The starting design is a 68-residue minibinder that lays two helices against its target, the ferredoxin subunit of nitrite reductase and ring-hydroxylating dioxygenase from Beggiatoa. All the structures and binding effects described here are computed, and none has been measured.

Target sequence: MKTPEQWIKVCPSDALIDRRHIIKEVLYDNQPESIIICRFEGQCYAYINRCVHMPKRLNCEHDIIFDLSGKFLRCSMHGIIYTPDTGTSQSTMCNGEQLKAVKVTEKEGMIYLNDKHIHELTK

Starting binder: DREELKEKIKDYEEIIEFNKKQGRKLRKKLEKASGKEEEKVRAKLVENRQFLEISLVNLKRYIERLLQ

Modelled complex:
Amino acid sequence: MKTPEQWIKVCPSDALIDRRHIIKEVLYDNQPESIIICRFEGQCYAYINRCVHMPKRLNCEHDIIFDLSGKFLRCSMHGIIYTPDTGTSQSTMCNGEQLKAVKVTEKEGMIYLNDKHIHELTK
Amino acid sequence: DREELKEKIKDYEEIIEFNKKQGRKLRKKLEKASGKEEEKVRAKLVENRQFLEISLVNLKRYIERLLQ
Repeated sequence: MKTPEQWIKVCPSDALIDRRHIIKEVLYDNQPESIIICRFEGQCYAYINRCVHMPKRLNCEHDIIFDLSGKFLRCSMHGIIYTPDTGTSQSTMCNGEQLKAVKVTEKEGMIYLNDKHIHELTK
Repeated sequence: DREELKEKIKDYEEIIEFNKKQGRKLRKKLEKASGKEEEKVRAKLVENRQFLEISLVNLKRYIERLLQ
């Protein structure tokens, strides 16, 4: 059972509005890693910020992650799009490959990362 | 700054090499493919070429910015 002290605070629930995202730097299995937390159709989702085509951050060129339609997350490098609720790639080459999901919990007006692989960045 | 531009150039050189290797693998698959499998491989080759072209444009942009 995880306690609130082991959970990593991301932001208040009302700070992450629908079709928006936040980037959180963490330790994932003791290595620095970037996490994308987004809200889509009322729900929060979190993924390792690493494109399925190349191991680069989705926001490597700019920090506009939702596409113009608001229906997809889009990698800024080659424009590969992903479903926000499953992280599933819609590209031809990587069709069906998924962003790596991370456990996220919204509780009592606050959004947390509560994944066992993730710890606060000490640096 | 200059160090960030150098890092971007190195990144895109790696991306370009990755995409070239993927293209070679897809062309080998195409030699064995027929019917609907051939169609799928050809679609992947089109997308691979698009990724390569985008990456080459971005590499050129970063090199030009470094040399300004």

The binder sits mostly on target loops. On its first helix, K8 and D11 form salt bridges with the target's E61 and K56, respectively, and Y12 hydrogen-bonds to E61. Further along, I15 rests against the target's M54, K56 and M77, F18 covers H53 and M54, and N19 hydrogen-bonds to H53.

On the second helix, K44 and E47 meet the target loop running from S91 to M93, while F51 nestles among the target's H53, H78, I80 and M93. The binder's I54 and S55 also touch H78, and its Y62 hydrogen-bonds to E61. Each mutant is made from the best design so far.

Introducing Q22Y and E47M into the binder lowers its predicted affinity. Q22 originally lies against the target's M93, and E47 hydrogen-bonds to the backbone of T92 and M93. A methionine side chain cannot replace those bonds, which may be the cost, but the mutant has no reliable pose and the tyrosine could also be responsible.

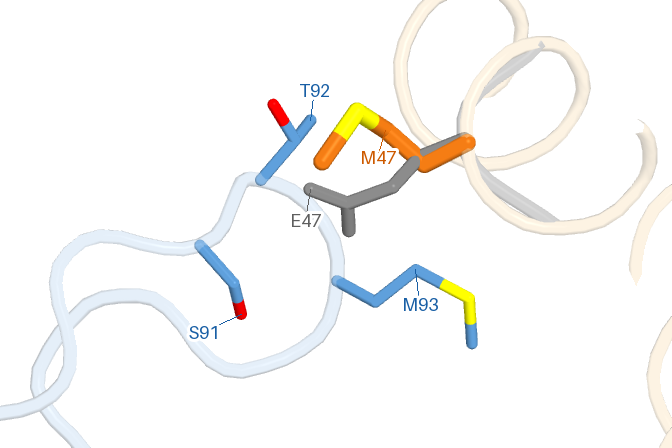
E47M is overlaid on the earlier pose, with the old side chain gray, the new one orange, and target residues S91, T92 and M93 blue. The close-ups each come from a single predicted structure, whose polar contacts are dashed; the text follows the consensus of the predictions, so the two can differ.

N19Y versus the starting design: the predicted advantage goes to the start. The small amide of N19 hydrogen-bonds to the target's H53, and a tyrosine ring may be too bulky to take its place. How this mutant would sit is uncertain.

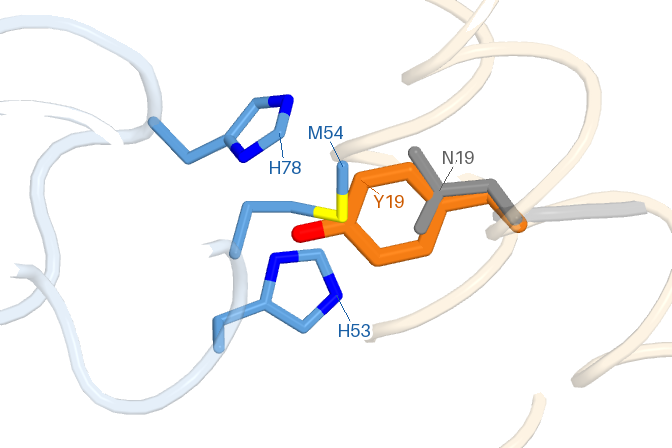
N19Y is overlaid on the earlier pose beside target H53, M54 and H78.

When introduced together, I15M and I54L impair predicted binding. The binder's I15 touches the target's M54, K56 and M77, and its I54 touches H78. Both replacements remain hydrophobic, so shape may be the issue, though without a dependable pose or separate mutants neither can be blamed.

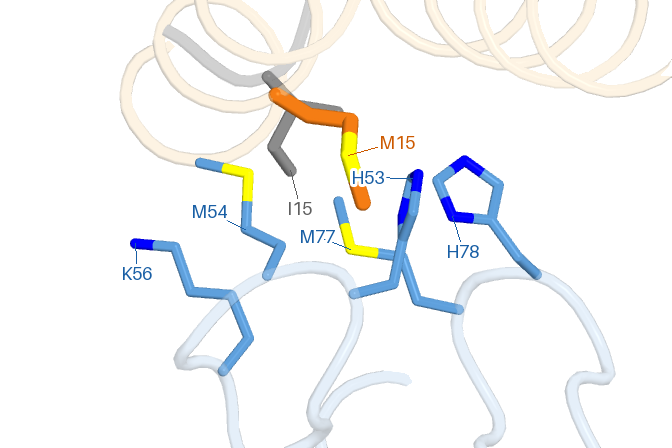
I15M is shown with target H53, M54, K56, M77 and H78.

Introducing S55Y lowers the computed affinity. Serine makes a hydrogen bond to the target's H78. Tyrosine also has a hydroxyl, but holds it much farther from the helix, plausibly overshooting the histidine. The mutant cannot be placed well enough to check.

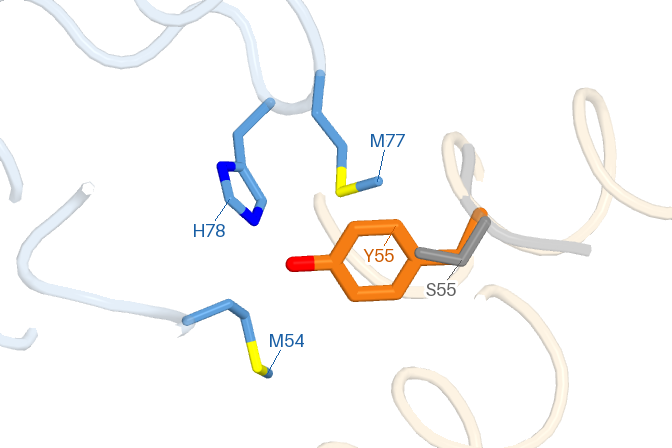
S55Y is shown with target M54, M77 and H78.

Between F51M and the starting design, the prediction favors the start. Phenylalanine fills the space between the target's H53, H78, I80 and M93. The new contacts are unresolved, but a flexible methionine is probably a poor substitute for a flat ring next to two histidines.

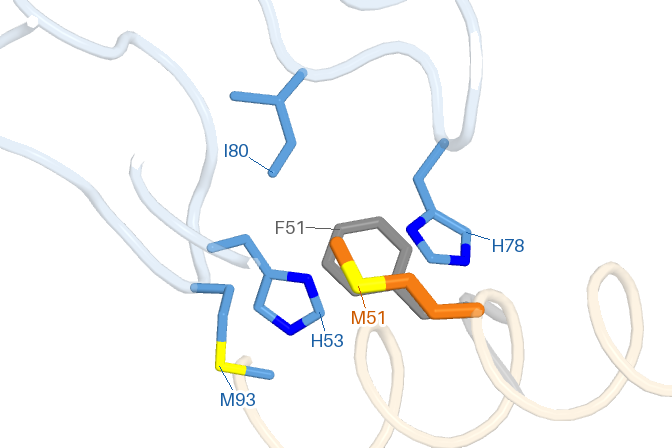
F51M is shown among target H53, H78, I80 and M93.

When introduced into this binder, S55D improves predicted binding. Aspartate keeps the hydrogen bond to the target's H78 and also presses against that residue. A short carboxylate is a good acceptor for a histidine NH, which may explain why it suits a spot where tyrosine does not. Elsewhere, the binder's Y12 gains contact with target M77, while F18 and Q22 lose touch with target H53 and M93, respectively. S55D is carried forward.

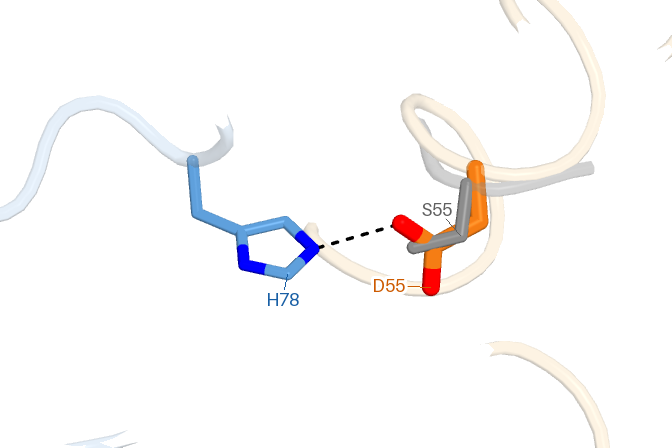
S55D is shown beside target H78.

Introducing E4Y and I15G raises the predicted affinity. Position 4 makes no steady target contact before or after, and glycine gives up the isoleucine's packing, only grazing target M54. However, the binder's E14 gains a salt bridge with target K56, and F18 and Q22 regain their lost contacts. Removing bulk may let the helix settle differently, although the two mutations are not tested apart. Both are kept.

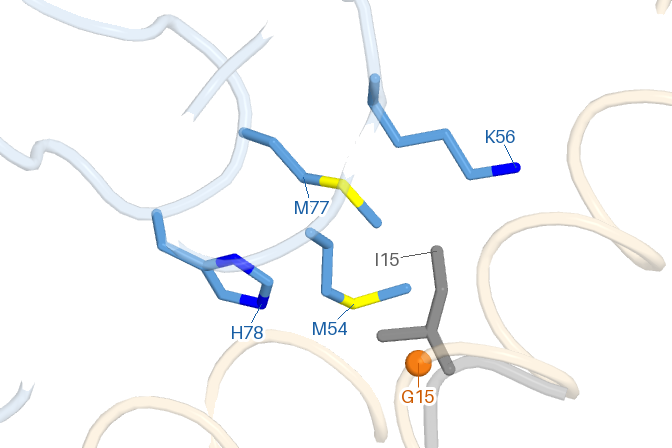
I15G is shown with target M54, K56, M77 and H78.

K44F with F51N versus the best design so far: a large predicted advantage to the existing design. K44 normally lies along the target's T92 and M93, and F51 occupies the neighboring histidine-lined patch. Trading that ring for a small polar amide is a likely cause, but the mutant has no trustworthy pose and K44F may contribute.

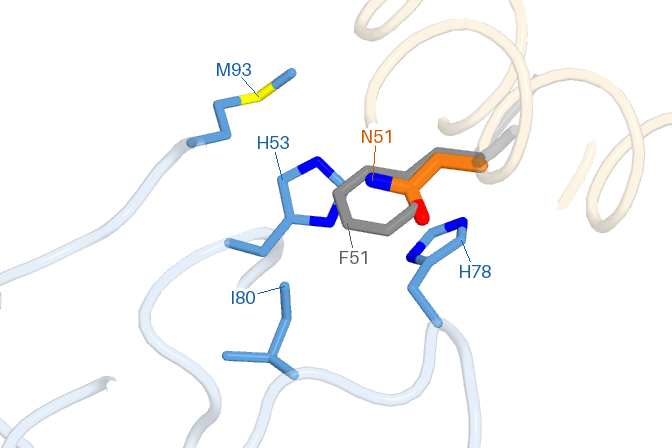
F51N is shown among target H53, H78, I80 and M93.

Made together, D11N and D55E weaken modelled binding. At position 11, a salt bridge to the target's K56 becomes a hydrogen bond. E55 still bonds to target H78, but the binder's I54 loses contact with that histidine, and its R61 loses a salt bridge to target E61. The longer glutamate may nudge the second helix out of place, though this pair alone cannot show that.

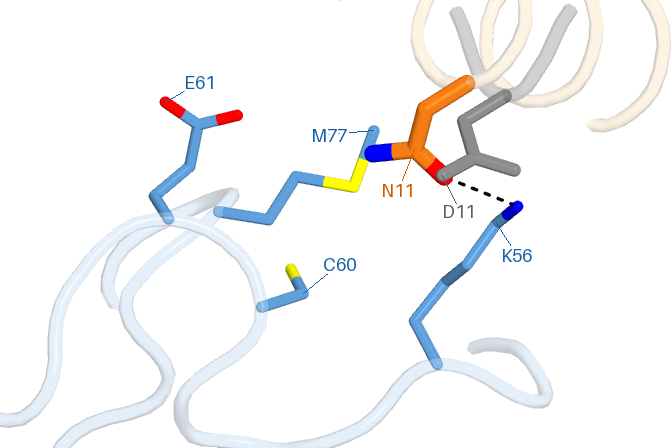
D11N is shown with target K56, C60, E61 and M77.

Introducing Y12R raises the computed affinity. Tyrosine offers the target's E61 a hydrogen bond, whereas arginine forms a salt bridge with it, bonds to the backbone of M77 and keeps the packing against that methionine. Its long, positively charged side chain seems to serve both sites well enough to offset the loss of the salt bridge from the binder's K8 to E61. Y12R joins the design.

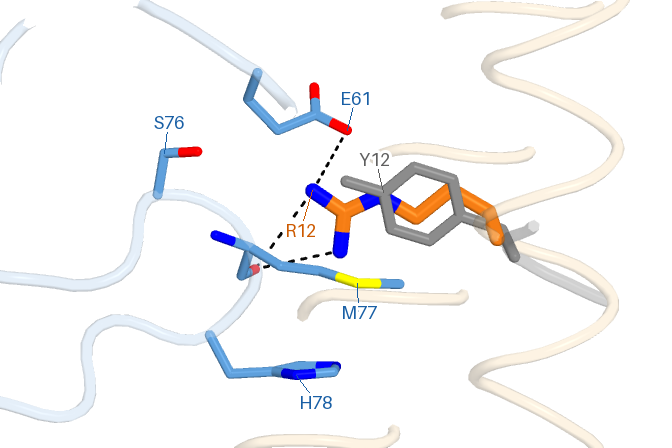
Y12R is shown with target E61, S76, M77 and H78.

Set against the best design so far, E47L with Y62I is predicted to fall behind. Leucine still touches the target's T92 and M93 but cannot bond to their backbone as glutamate does. Isoleucine hardly reaches target E61, losing the tyrosine's hydrogen bond. The bond from the binder's N19 to target H53 also goes, so lost polar contacts are a reasonable explanation.

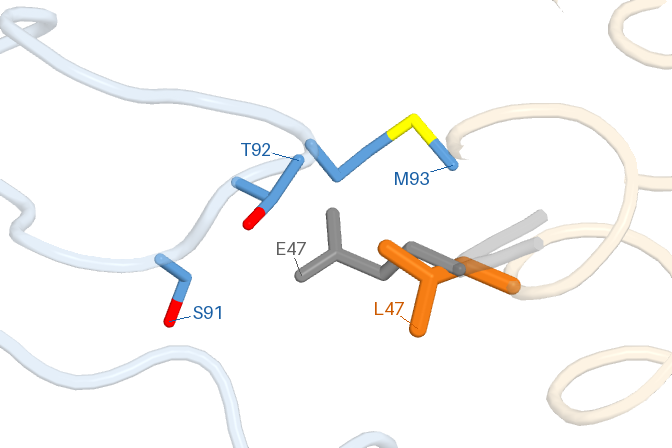
E47L is shown beside target S91, T92 and M93.

When introduced into this binder, F51D severely impairs predicted binding. Aspartate still touches the target's H53 and H78 but no longer reaches I80, and the binder's N19 loses its bond to H53. Together with F51M, this single mutation suggests that the site needs a broad hydrophobic ring and tolerates a small charged group especially poorly.

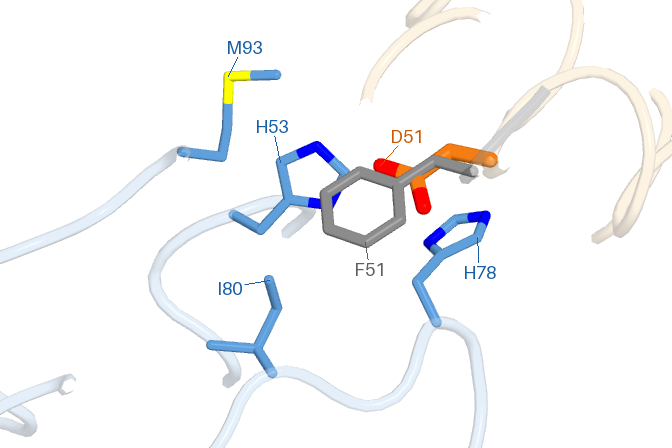
F51D is shown among target H53, H78, I80 and M93.

Introducing K8M leaves the predicted affinity about the same. The lysine's hydrogen bond to the backbone of target C60 gives way to packing against E61, and the binder's Y4 picks up a bond to the E61 backbone. The gains and losses may simply cancel. K8 stays.

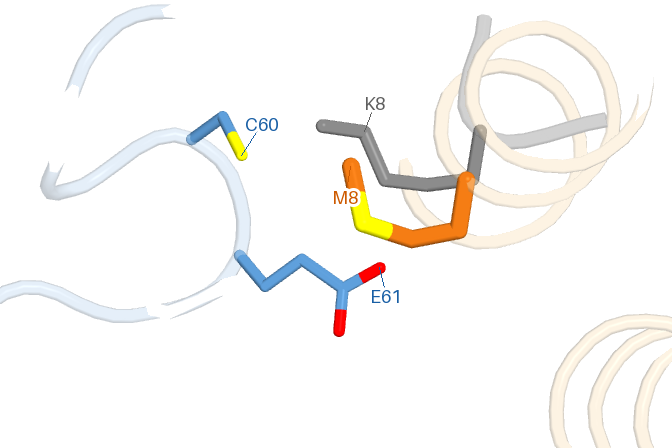
K8M is shown beside target C60 and E61.

F18A with A43Q versus the best design so far: the mutant trails by a wide predicted margin. At position 18, alanine retains contact with the target's M54 but loses H53. Position 43 only brushes target T92 with either side chain, so the missing ring is the likelier cause, though it is not isolated here.

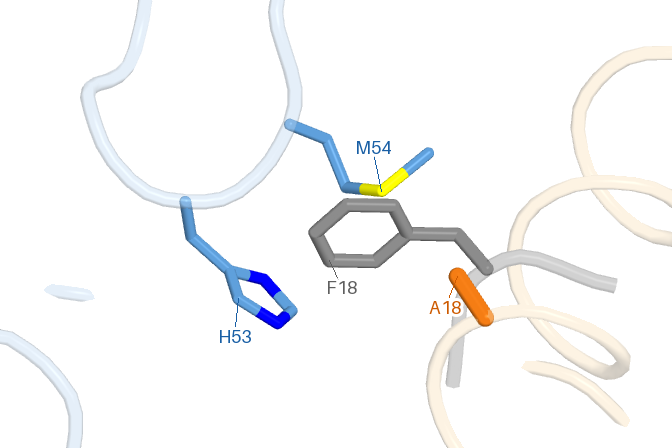
F18A is shown beside target H53 and M54.

When introduced together, K8H and A43N have essentially no effect on predicted binding. Histidine drops the bond to the target's C60 backbone and only skims C60 and E61, while asparagine, like alanine, scarcely meets target T92. Both positions appear peripheral, and neither mutation is kept.

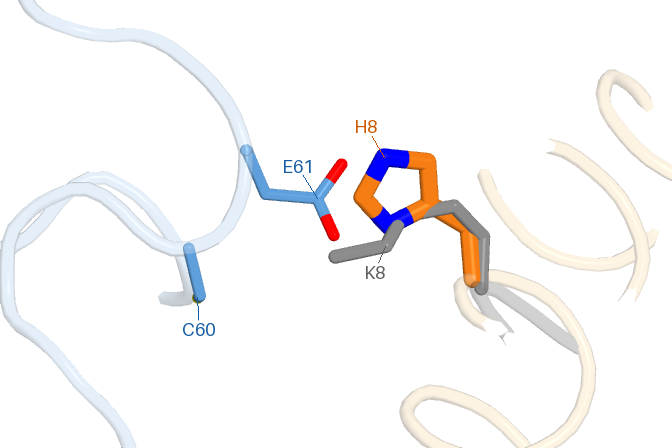
K8H is shown beside target C60 and E61.

Introducing R12M and F18W sharply lowers the modelled affinity. Methionine stays against the target's M77 but loses both the bond to its backbone and the salt bridge to E61. Tryptophan bonds to the backbone of target H53 and touches M54 and P55, giving up the phenylalanine's packing on H53. Losing arginine probably hurts, given the Y12R result, but the larger ring may too.

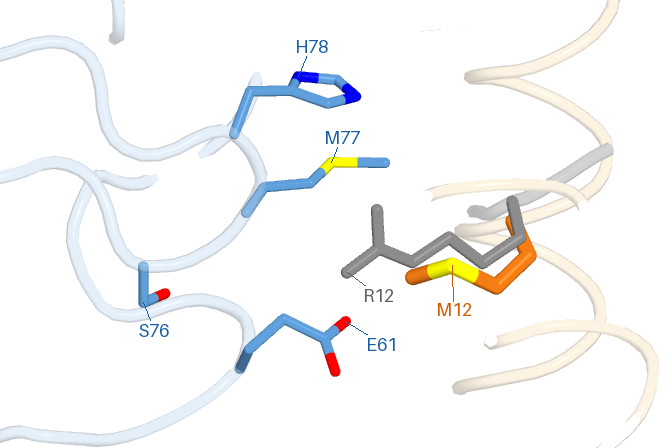
R12M is shown with target E61, S76, M77 and H78.

For D11F with G15F against the best design so far, the prediction favors the existing design. F15 makes broad contact with the target's M54, K56, M77 and H78, where glycine makes almost none. Yet F11 forfeits the salt bridge to target K56, and the binder's R12 no longer lies against M77. The added bulk may displace more useful interactions than it creates.

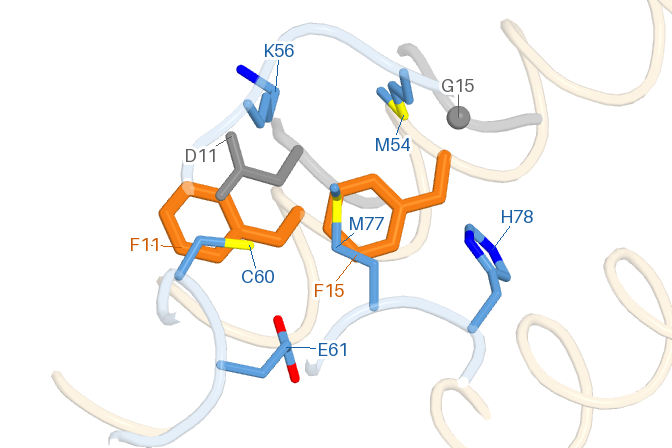
G15F and D11F are shown with target M54, K56, C60, E61, M77 and H78.

When put back into the binder, the original residues at two positions, G15I and D55S, greatly impair predicted binding. Isoleucine again meets the target's M54, K56 and M77, and serine bonds to H78 without the aspartate's packing. Meanwhile, the binder's R12 loses its hold on target M77, and N19 its bond to H53. Undoing S55D probably explains part of the drop, but both large residues tried in place of G15 coincide with R12 losing contact with M77, which suggests crowding.

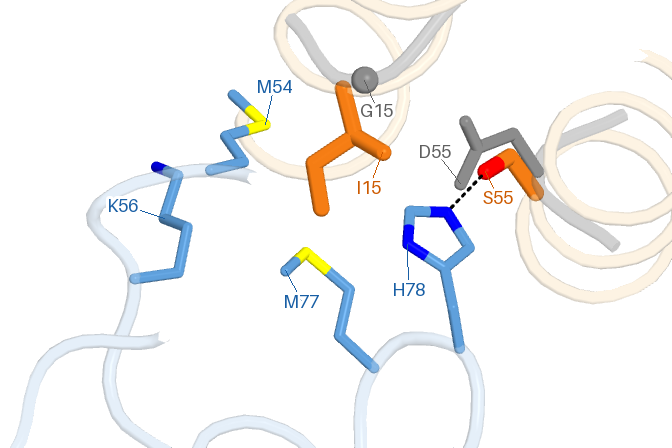
G15I and D55S are shown with target M54, K56, M77 and H78.

Introducing D1S and D11N raises the predicted affinity. Position 1 has no steady target contact in either form. D11 pairs with the target's K56 but also sits near the negative E61, whereas neutral asparagine hydrogen-bonds to both and touches M77. Relief of that repulsion is a plausible reason, although D1S may contribute. The earlier setback with D11N could then reflect its partner D55E, or the absence of R12 at that stage. Both mutations are kept.

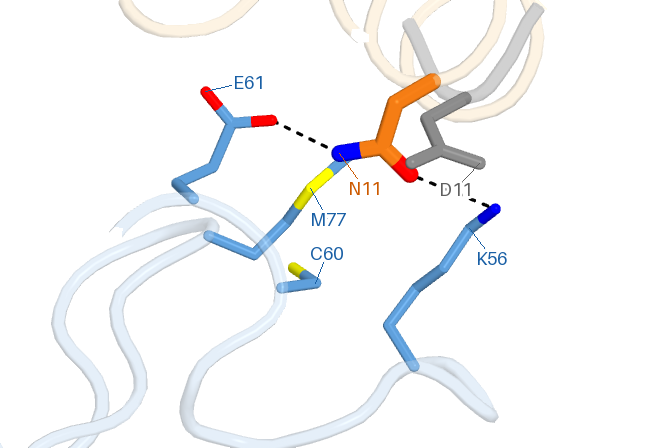
D11N is shown with target K56, C60, E61 and M77.

This last mutant is the best design overall, and it is predicted to bind far better than the start, with a confidently modelled interface. It carries D1S, E4Y, D11N, Y12R, I15G and S55D.

Final binder: SREYLKEKIKNREEGIEFNKKQGRKLRKKLEKASGKEEEKVRAKLVENRQFLEIDLVNLKRYIERLLQ

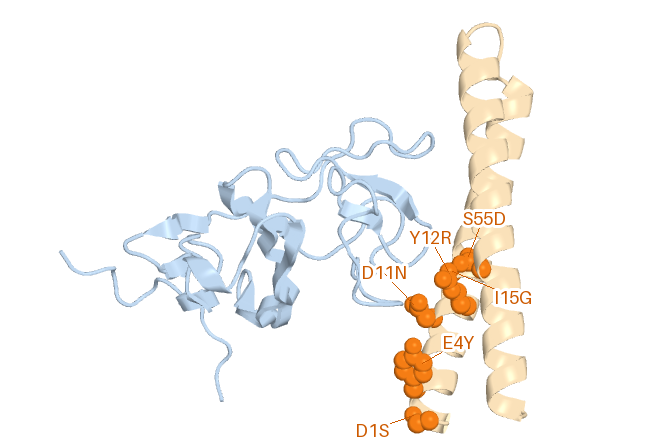
The final complex has the target in pale blue and the binder in pale orange, with side chains that differ from the start as orange spheres.

The predictions favor a binder that brings aromatic rings to the target's histidines: F51 against H53, H78 and I80, and, on less direct evidence, F18 against H53 and M54. Around these, they favor polar side chains of well-matched length and charge. The clearest are a short acid at binder position 55 for target H78 and an arginine at 12 for target E61 and the M77 backbone. A small amide at 19 suits target H53. Paired mutations also point to a neutral amide at 11 between target K56 and E61, a glutamate at 47 for the backbone of T92 and M93, a tyrosine at 62 for E61, and a glycine at 15 to leave room near M77.

Binder positions 8 and 43 tolerate the changes tried. The changes to avoid, by these predictions, are removing the ring at 51, putting tyrosine at 19 or 55, and probably adding bulk at 15 or swapping the polar groups at 11, 12, 47 and 62 for hydrophobic ones.